A nanobody against the transcriptional regulator PuuR

The target is PuuR, a helix-turn-helix transcriptional regulator from the Terrabacteria group of bacteria. Its site is a mostly helical surface near the N-terminus, where nonpolar and charged side chains mingle, bordered by loops. The structures and binding outcomes described here are all computed predictions, not measurements.

Target sequence: MRVEEYIPLRITELCEKRGYTKYRLSQLTDMSQTALANIINQKSVPTVVTLERICKAFGITLAQFFTEDGGRLNLTEEQNETLEIWDGLETKEREIFLSFIRSLKK

Starting nanobody: EVQLVESGGGLVQPGGSLRLSCAASGGSIDNQIMGWFRQAPGKEREFVAAIIQSWDAIAYADSVKGRFTISADNSKNTAYLQMNSLKPEDTAVYYCAKGRRISNLDWGQGTLVTVSS

Residues are numbered sequentially along each chain, not by an antibody scheme. Every substitution is in the binder, and each design is compared with its parent, the best design up to that point.

The first design combines N31->D in CDR1 with A59->Y in CDR2. N31 lies against the target's E16, and A59 against its E5. Carrying both, the binder is probably far weaker than the parent, and no reliable complex emerges. Aspartate could repel E16 and tyrosine could crowd a space suited to alanine, but the two effects cannot be separated.

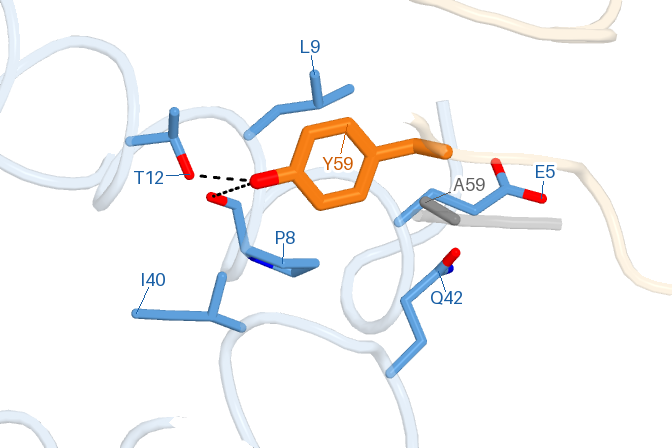
A59->Y near the target's E5, P8 and L9, with the old side chain gray, the new one orange and target residues blue. The close-ups each come from a single predicted structure, whose polar contacts are dashed; a bond that most other predictions lack is treated as absent in the text.

The next pairs A50->D in CDR2 with S103->N in CDR3, whose original residues touch the target's L9 and E68, respectively. In this variant the predicted hold on the target is much weaker, and the binding mode is uncertain. Burying a charge against leucine is a plausible cost, though the asparagine may contribute.

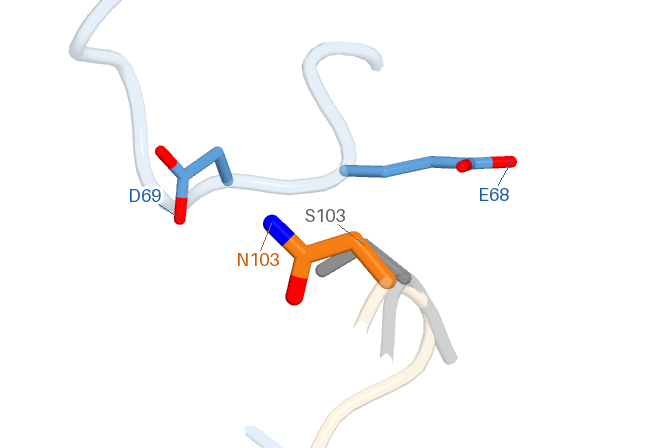
S103->N beside the target's E68 and D69, with the variant laid onto the parent's pose.

W55->M replaces a CDR2 tryptophan that spreads over the target's T12, C15, E16, Y20, T21 and K22, hydrogen bonding to E16 and, through its backbone, to K22. Introduced alone, it is a large setback for predicted binding. No dependable pose remains. Methionine is hydrophobic, but probably cannot stand in for a broad ring that also donates a hydrogen bond.

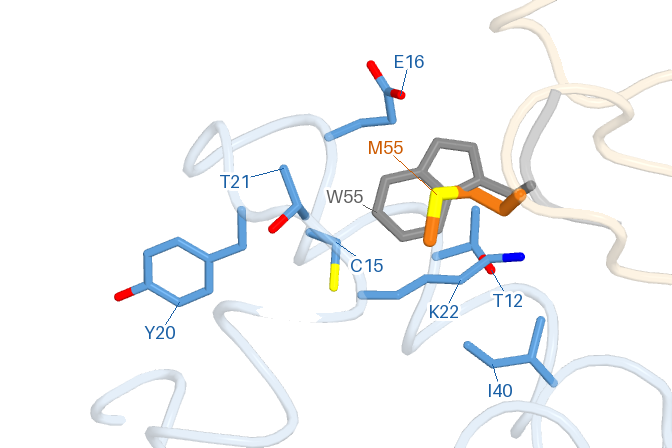
W55->M, overlaid on the parent's pose, near the target's T12, C15, E16 and K22.

W55->E alters the same tryptophan, together with I102->W in CDR3, where isoleucine nestles among the target's M1, Y6, L9 and R10. Swap in both and the binder is expected to end up far weaker, with no settled position. Glutamate would trade the ring for a like charge near E16, and tryptophan may overfill the isoleucine's niche.

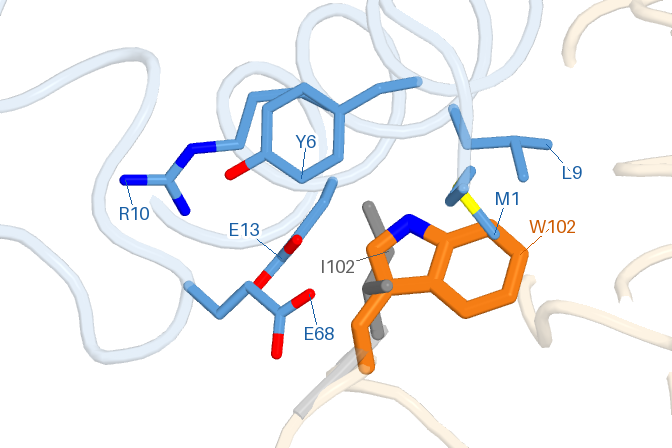
I102->W among the target's M1, Y6, L9 and R10, with the variant superposed on the parent's pose.

Another design combines A57->M, R100->S and I102->A. A57 touches the target's T12, R100 grazes E13, and I102 occupies its niche. Carrying all three, the binder is probably much weaker, and its placement is unresolved. Shrinking I102 would give up nonpolar contact, though the other substitutions could share the blame.

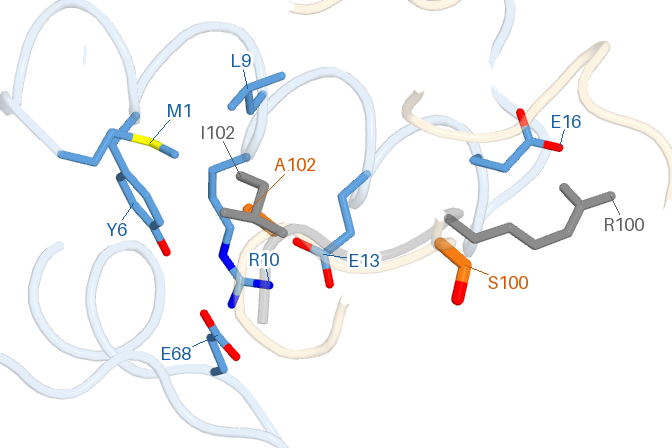
I102->A and R100->S near the target's Y6, L9, R10 and E13.

D30->S changes a residue with no lasting target contact, while its partner I58->T changes one whose backbone hydrogen bonds to that of the target's I40. In this variant the modelled hold is far weaker, with no trustworthy pose. The contacts do not explain this, since threonine can make the same backbone bond.

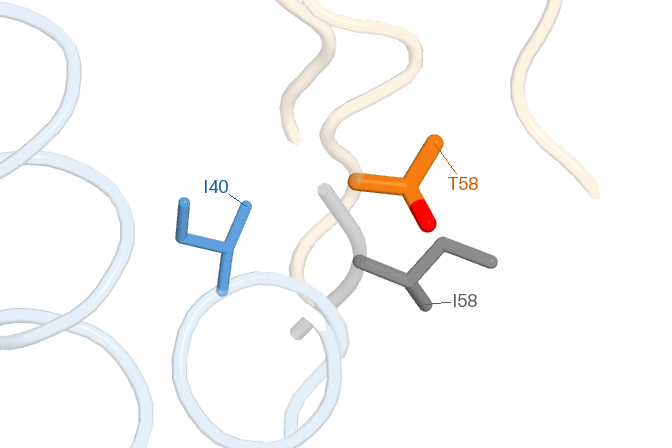
I58->T beside the target's I40.

I52->V removes one carbon from a CDR2 side chain resting on the target's T12. Introduced into this binder, it is an improvement for predicted binding and is carried forward. Valine still meets T12, while the binder's A57 loses its contact there. No new interaction accounts for the gain, but the shorter side chain may let the loop seat more comfortably.

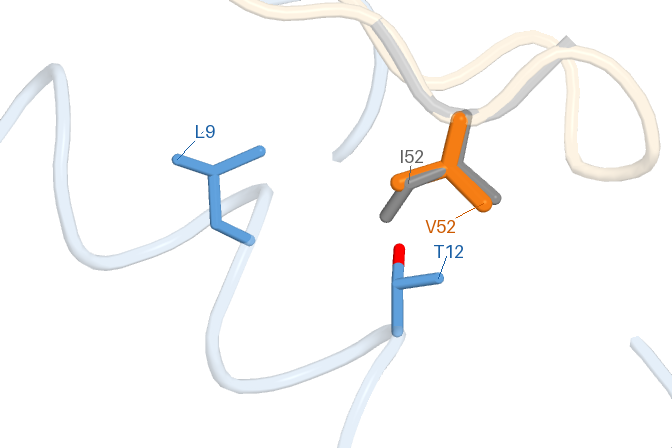
I52->V near the target's L9 and T12.

The following design joins I58->W, at the backbone link to the target's I40, with R100->F, at the light contact with E13. Swap these in and the binder is predicted to bind about like the parent, which stays. W58 keeps the link, lies against the target's N41 and hydrogen bonds to its backbone. F100 only brushes E13, and the binder's F47 reaches the target's L9. Either the added contacts are worth little here or the substitutions offset each other.

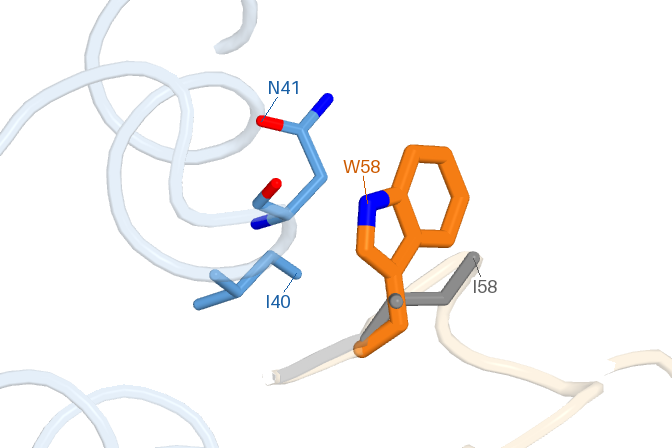
I58->W beside the target's I40 and N41.

I58->S revisits that position alongside R101->Y, where arginine lies against the target's E13 and D69. Carrying the pair, the binder is probably weaker than the parent. The backbone bond to I40 survives, and Y101 touches the same acidic residues. Losing a positive charge between them may matter, as may losing nonpolar bulk at position 58.

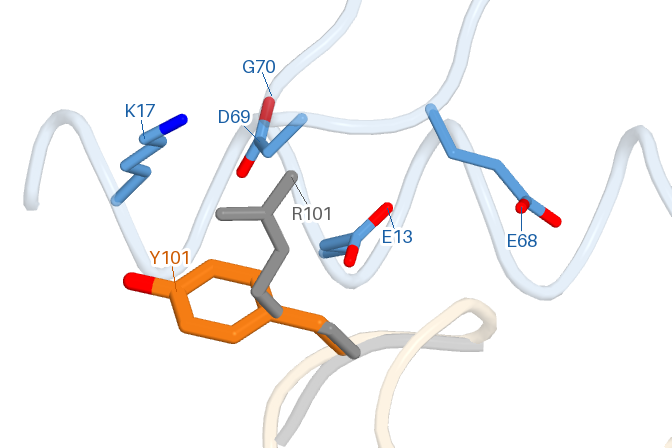
R101->Y near the target's E13 and D69.

W55->Y and A57->S come next, exchanging the broad ring over the target's T12, C15 and E16 and an alanine that now touches I40. In this variant the predicted hold is stronger, and it becomes the parent. Y55 still covers those three residues and hydrogen bonds to the backbone of the target's E16 and Y20. S57 hydrogen bonds to T12 and the backbone of I40. Elsewhere, the binder's F47 and A59 meet L9, and its R100 forms a salt bridge with E16. Both new hydroxyls find partners, which may explain the gain, though neither is tested alone.

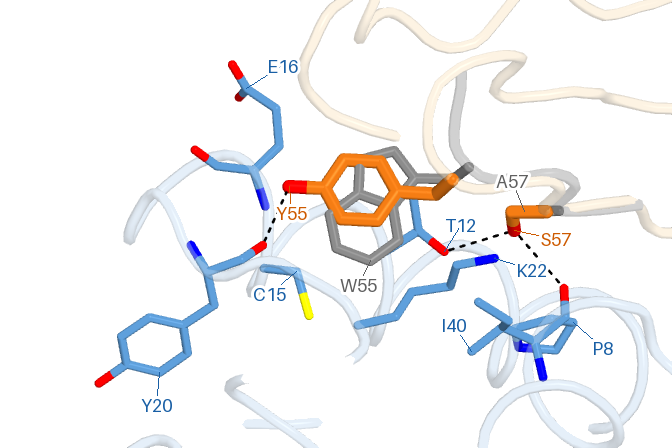
W55->Y and A57->S near the target's T12, C15, E16, Y20 and I40.

V52->S puts a small polar residue in place of the valine on the target's T12. Introduced by itself, it is a severe setback for computed binding, leaving no credible pose. Since isoleucine and valine both serve, this contact seems to need a branched, nonpolar side chain.

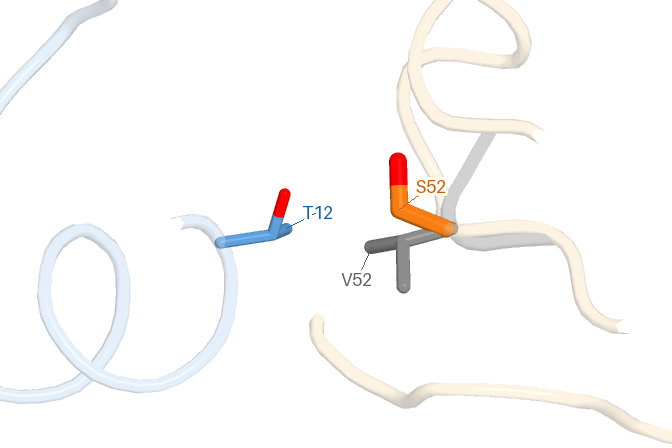
V52->S beside the target's T12, with the variant placed on the parent's pose.

N31->V alters the contact with the target's E16, while S103->Q replaces a serine now hydrogen bonded to E68. Swap in both and the binder is expected to be much weaker, without a well-defined complex. Valine offers E16 no polar partner, and glutamine may be too long for the serine's place. Either could be responsible.

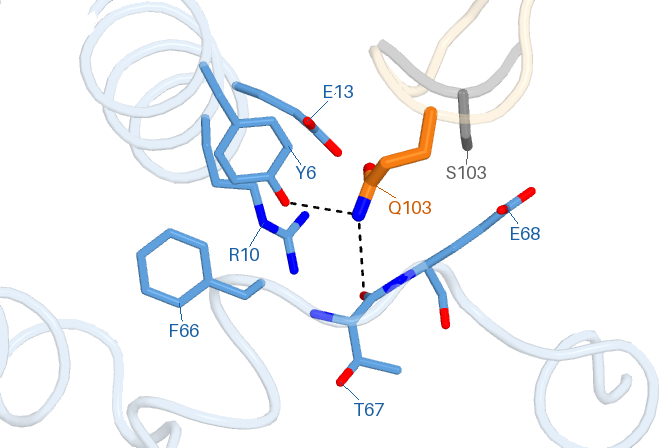
S103->Q near the target's R10, E13 and E68.

Q32->N, V52->N and R100->F form the next design. Q32 has no persistent target contact, V52 meets the target's T12, and R100 pairs with E16. Carrying these, the binder is probably far weaker, and its pose is in doubt. A polar residue at position 52 echoes the serine result, but phenylalanine also removes a salt bridge that R100 lacked when it was replaced earlier.

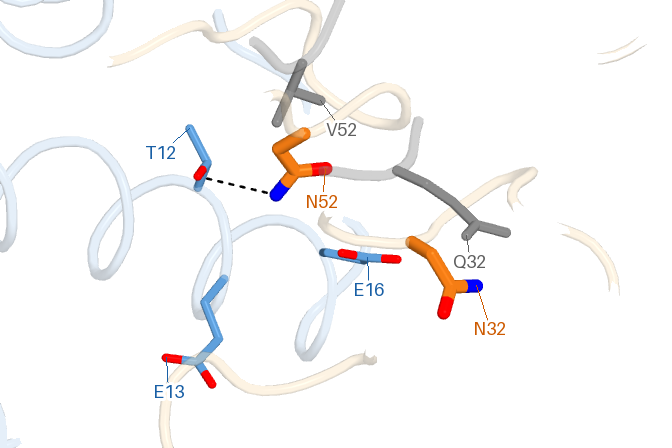
V52->N and Q32->N near the target's T12, E13 and E16.

I102->P changes the residue that sits among the target's M1, Y6, L9 and R10 and now also hydrogen bonds through its backbone to E13 and E68. In this variant the predicted hold is much weaker, and no convincing pose is found. Proline lacks a backbone NH, constrains the loop and has less reach, so it likely disturbs both kinds of contact.

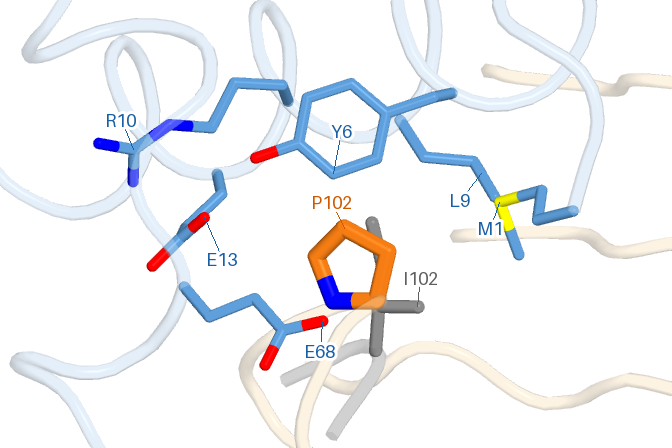
I102->P among the target's M1, Y6, L9, R10, E13 and E68.

I58->F places a ring at the backbone link to the target's I40. Introduced into this binder, it is a neutral change for predicted binding and is not retained. F58 preserves the link and adds contact with the target's N41, which apparently brings little by itself.

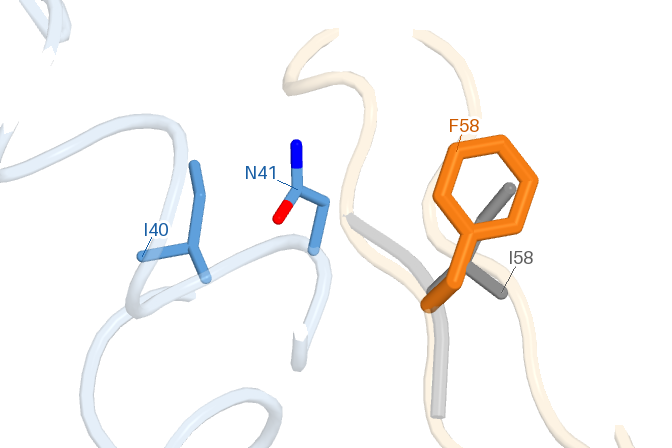
I58->F beside the target's I40 and N41.

Q32->N and I58->W return, now with D56->Q. Q32 makes no steady contact, I58 holds the link to the target's I40, and D56 forms a salt bridge with K22. Swap in all three and the binder ends up stronger in the prediction, becoming the new parent. N32 still has no steady contact, and Q56 only skims the target's K22, I40 and N41. W58 keeps the link, rests on N41 and hydrogen bonds to its backbone. That bond, unavailable to phenylalanine, may help, but W58 also appeared in a neutral design, so the credit belongs to the combination.

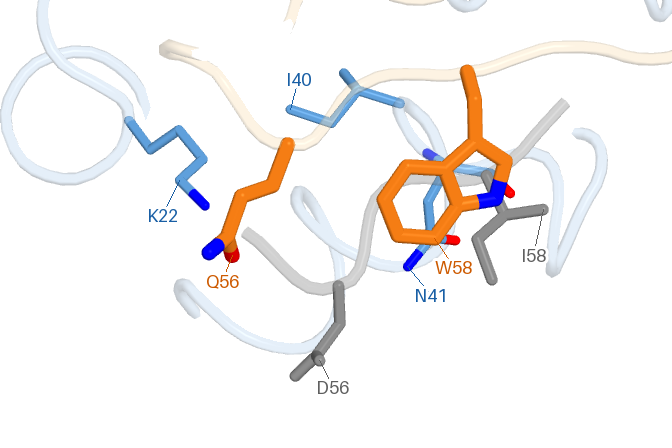
I58->W and D56->Q near the target's K22, I40 and N41.

Y55->F removes the hydroxyl from the residue bonded to the backbone of the target's E16 and Y20, while W58->I reverses the substitution beside I40 and N41. Carrying both, the binder is probably far weaker than the parent. F55 loses those bonds and shifts toward the target's T21, K22 and I40, and I58 keeps only glancing contacts, without the backbone link. The binder's S54 gains a hydrogen bond to E16, but its N31, S57 and I102 each lose an interaction. Isoleucine served in earlier parents, so the missing hydroxyl is a reasonable suspect, although it is not isolated.

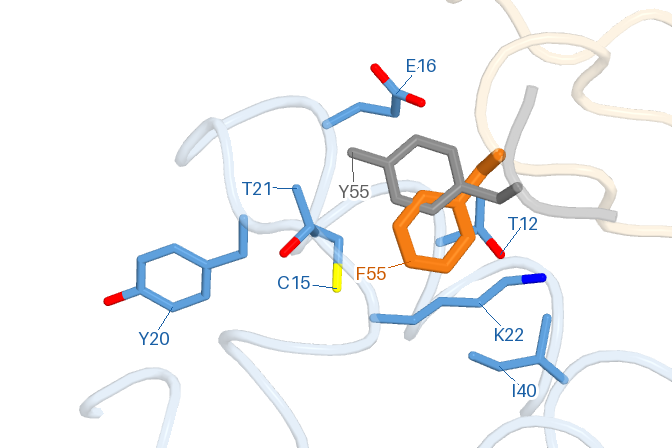
Y55->F near the target's T12, C15, E16, Y20 and K22.

Y55->D replaces the same tyrosine, which covers the target's T12, C15 and E16. In this variant the modelled hold is far weaker, and the binder has no reliable placement. Aspartate probably fails to cover the patch or donate to backbone carbonyls, and it brings a negative charge near E16.

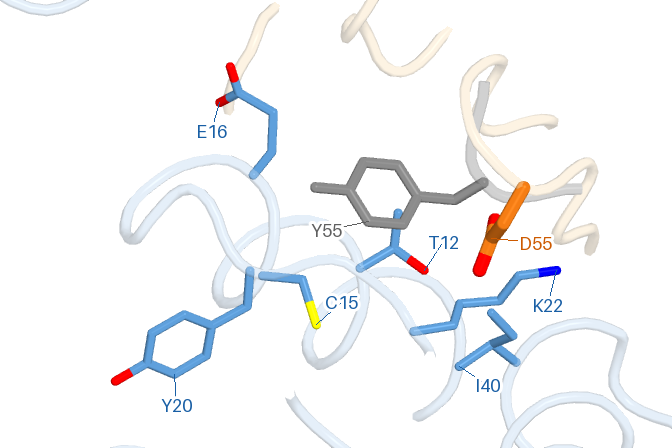
Y55->D, set onto the parent's pose, near the target's T12, C15, E16 and Y20.

The best design overall carries Q32->N, I52->V, W55->Y, D56->Q, A57->S and I58->W. It is predicted to bind far better than the starting nanobody, with a confidently modelled interface.

Final nanobody: EVQLVESGGGLVQPGGSLRLSCAASGGSIDNNIMGWFRQAPGKEREFVAAIVQSYQSWAYADSVKGRFTISADNSKNTAYLQMNSLKPEDTAVYYCAKGRRISNLDWGQGTLVTVSS

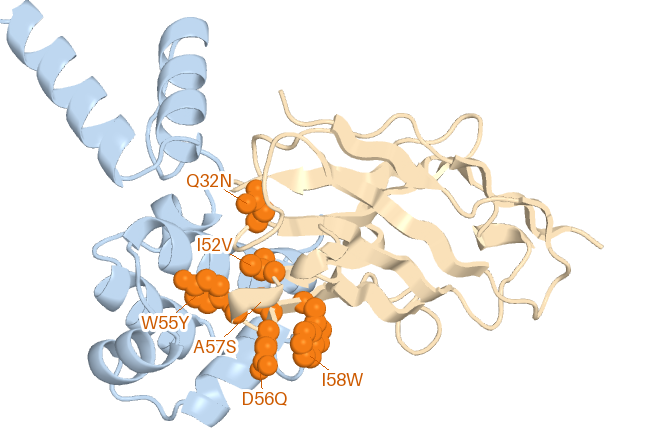
The final complex, with the target pale blue, the binder pale orange and the side chains that differ from the start as orange spheres.

Against this target, the predictions favor an interface carried by CDR2 and CDR3. Binder position 55 wants an aromatic ring with a hydrogen bond donor over the target's T12, C15 and E16. Position 52 wants a compact, branched nonpolar residue against T12, with valine preferred. Isoleucine at 102 suits the niche formed by the target's M1, Y6, L9 and R10. Position 58 pairs its backbone with the target's I40 and accepts large hydrophobic side chains.

With less certainty, because they changed only in combination, the predictions favor serine at binder position 57, alanines at 50 and 59 against the target's L9, asparagine at 31, serine at 103, and arginines at 100 and 101 facing its acidic residues. They argue against polar residues at 52, nonaromatic residues at 55, proline at 102, and new negative charges beside the target's L9 or E16.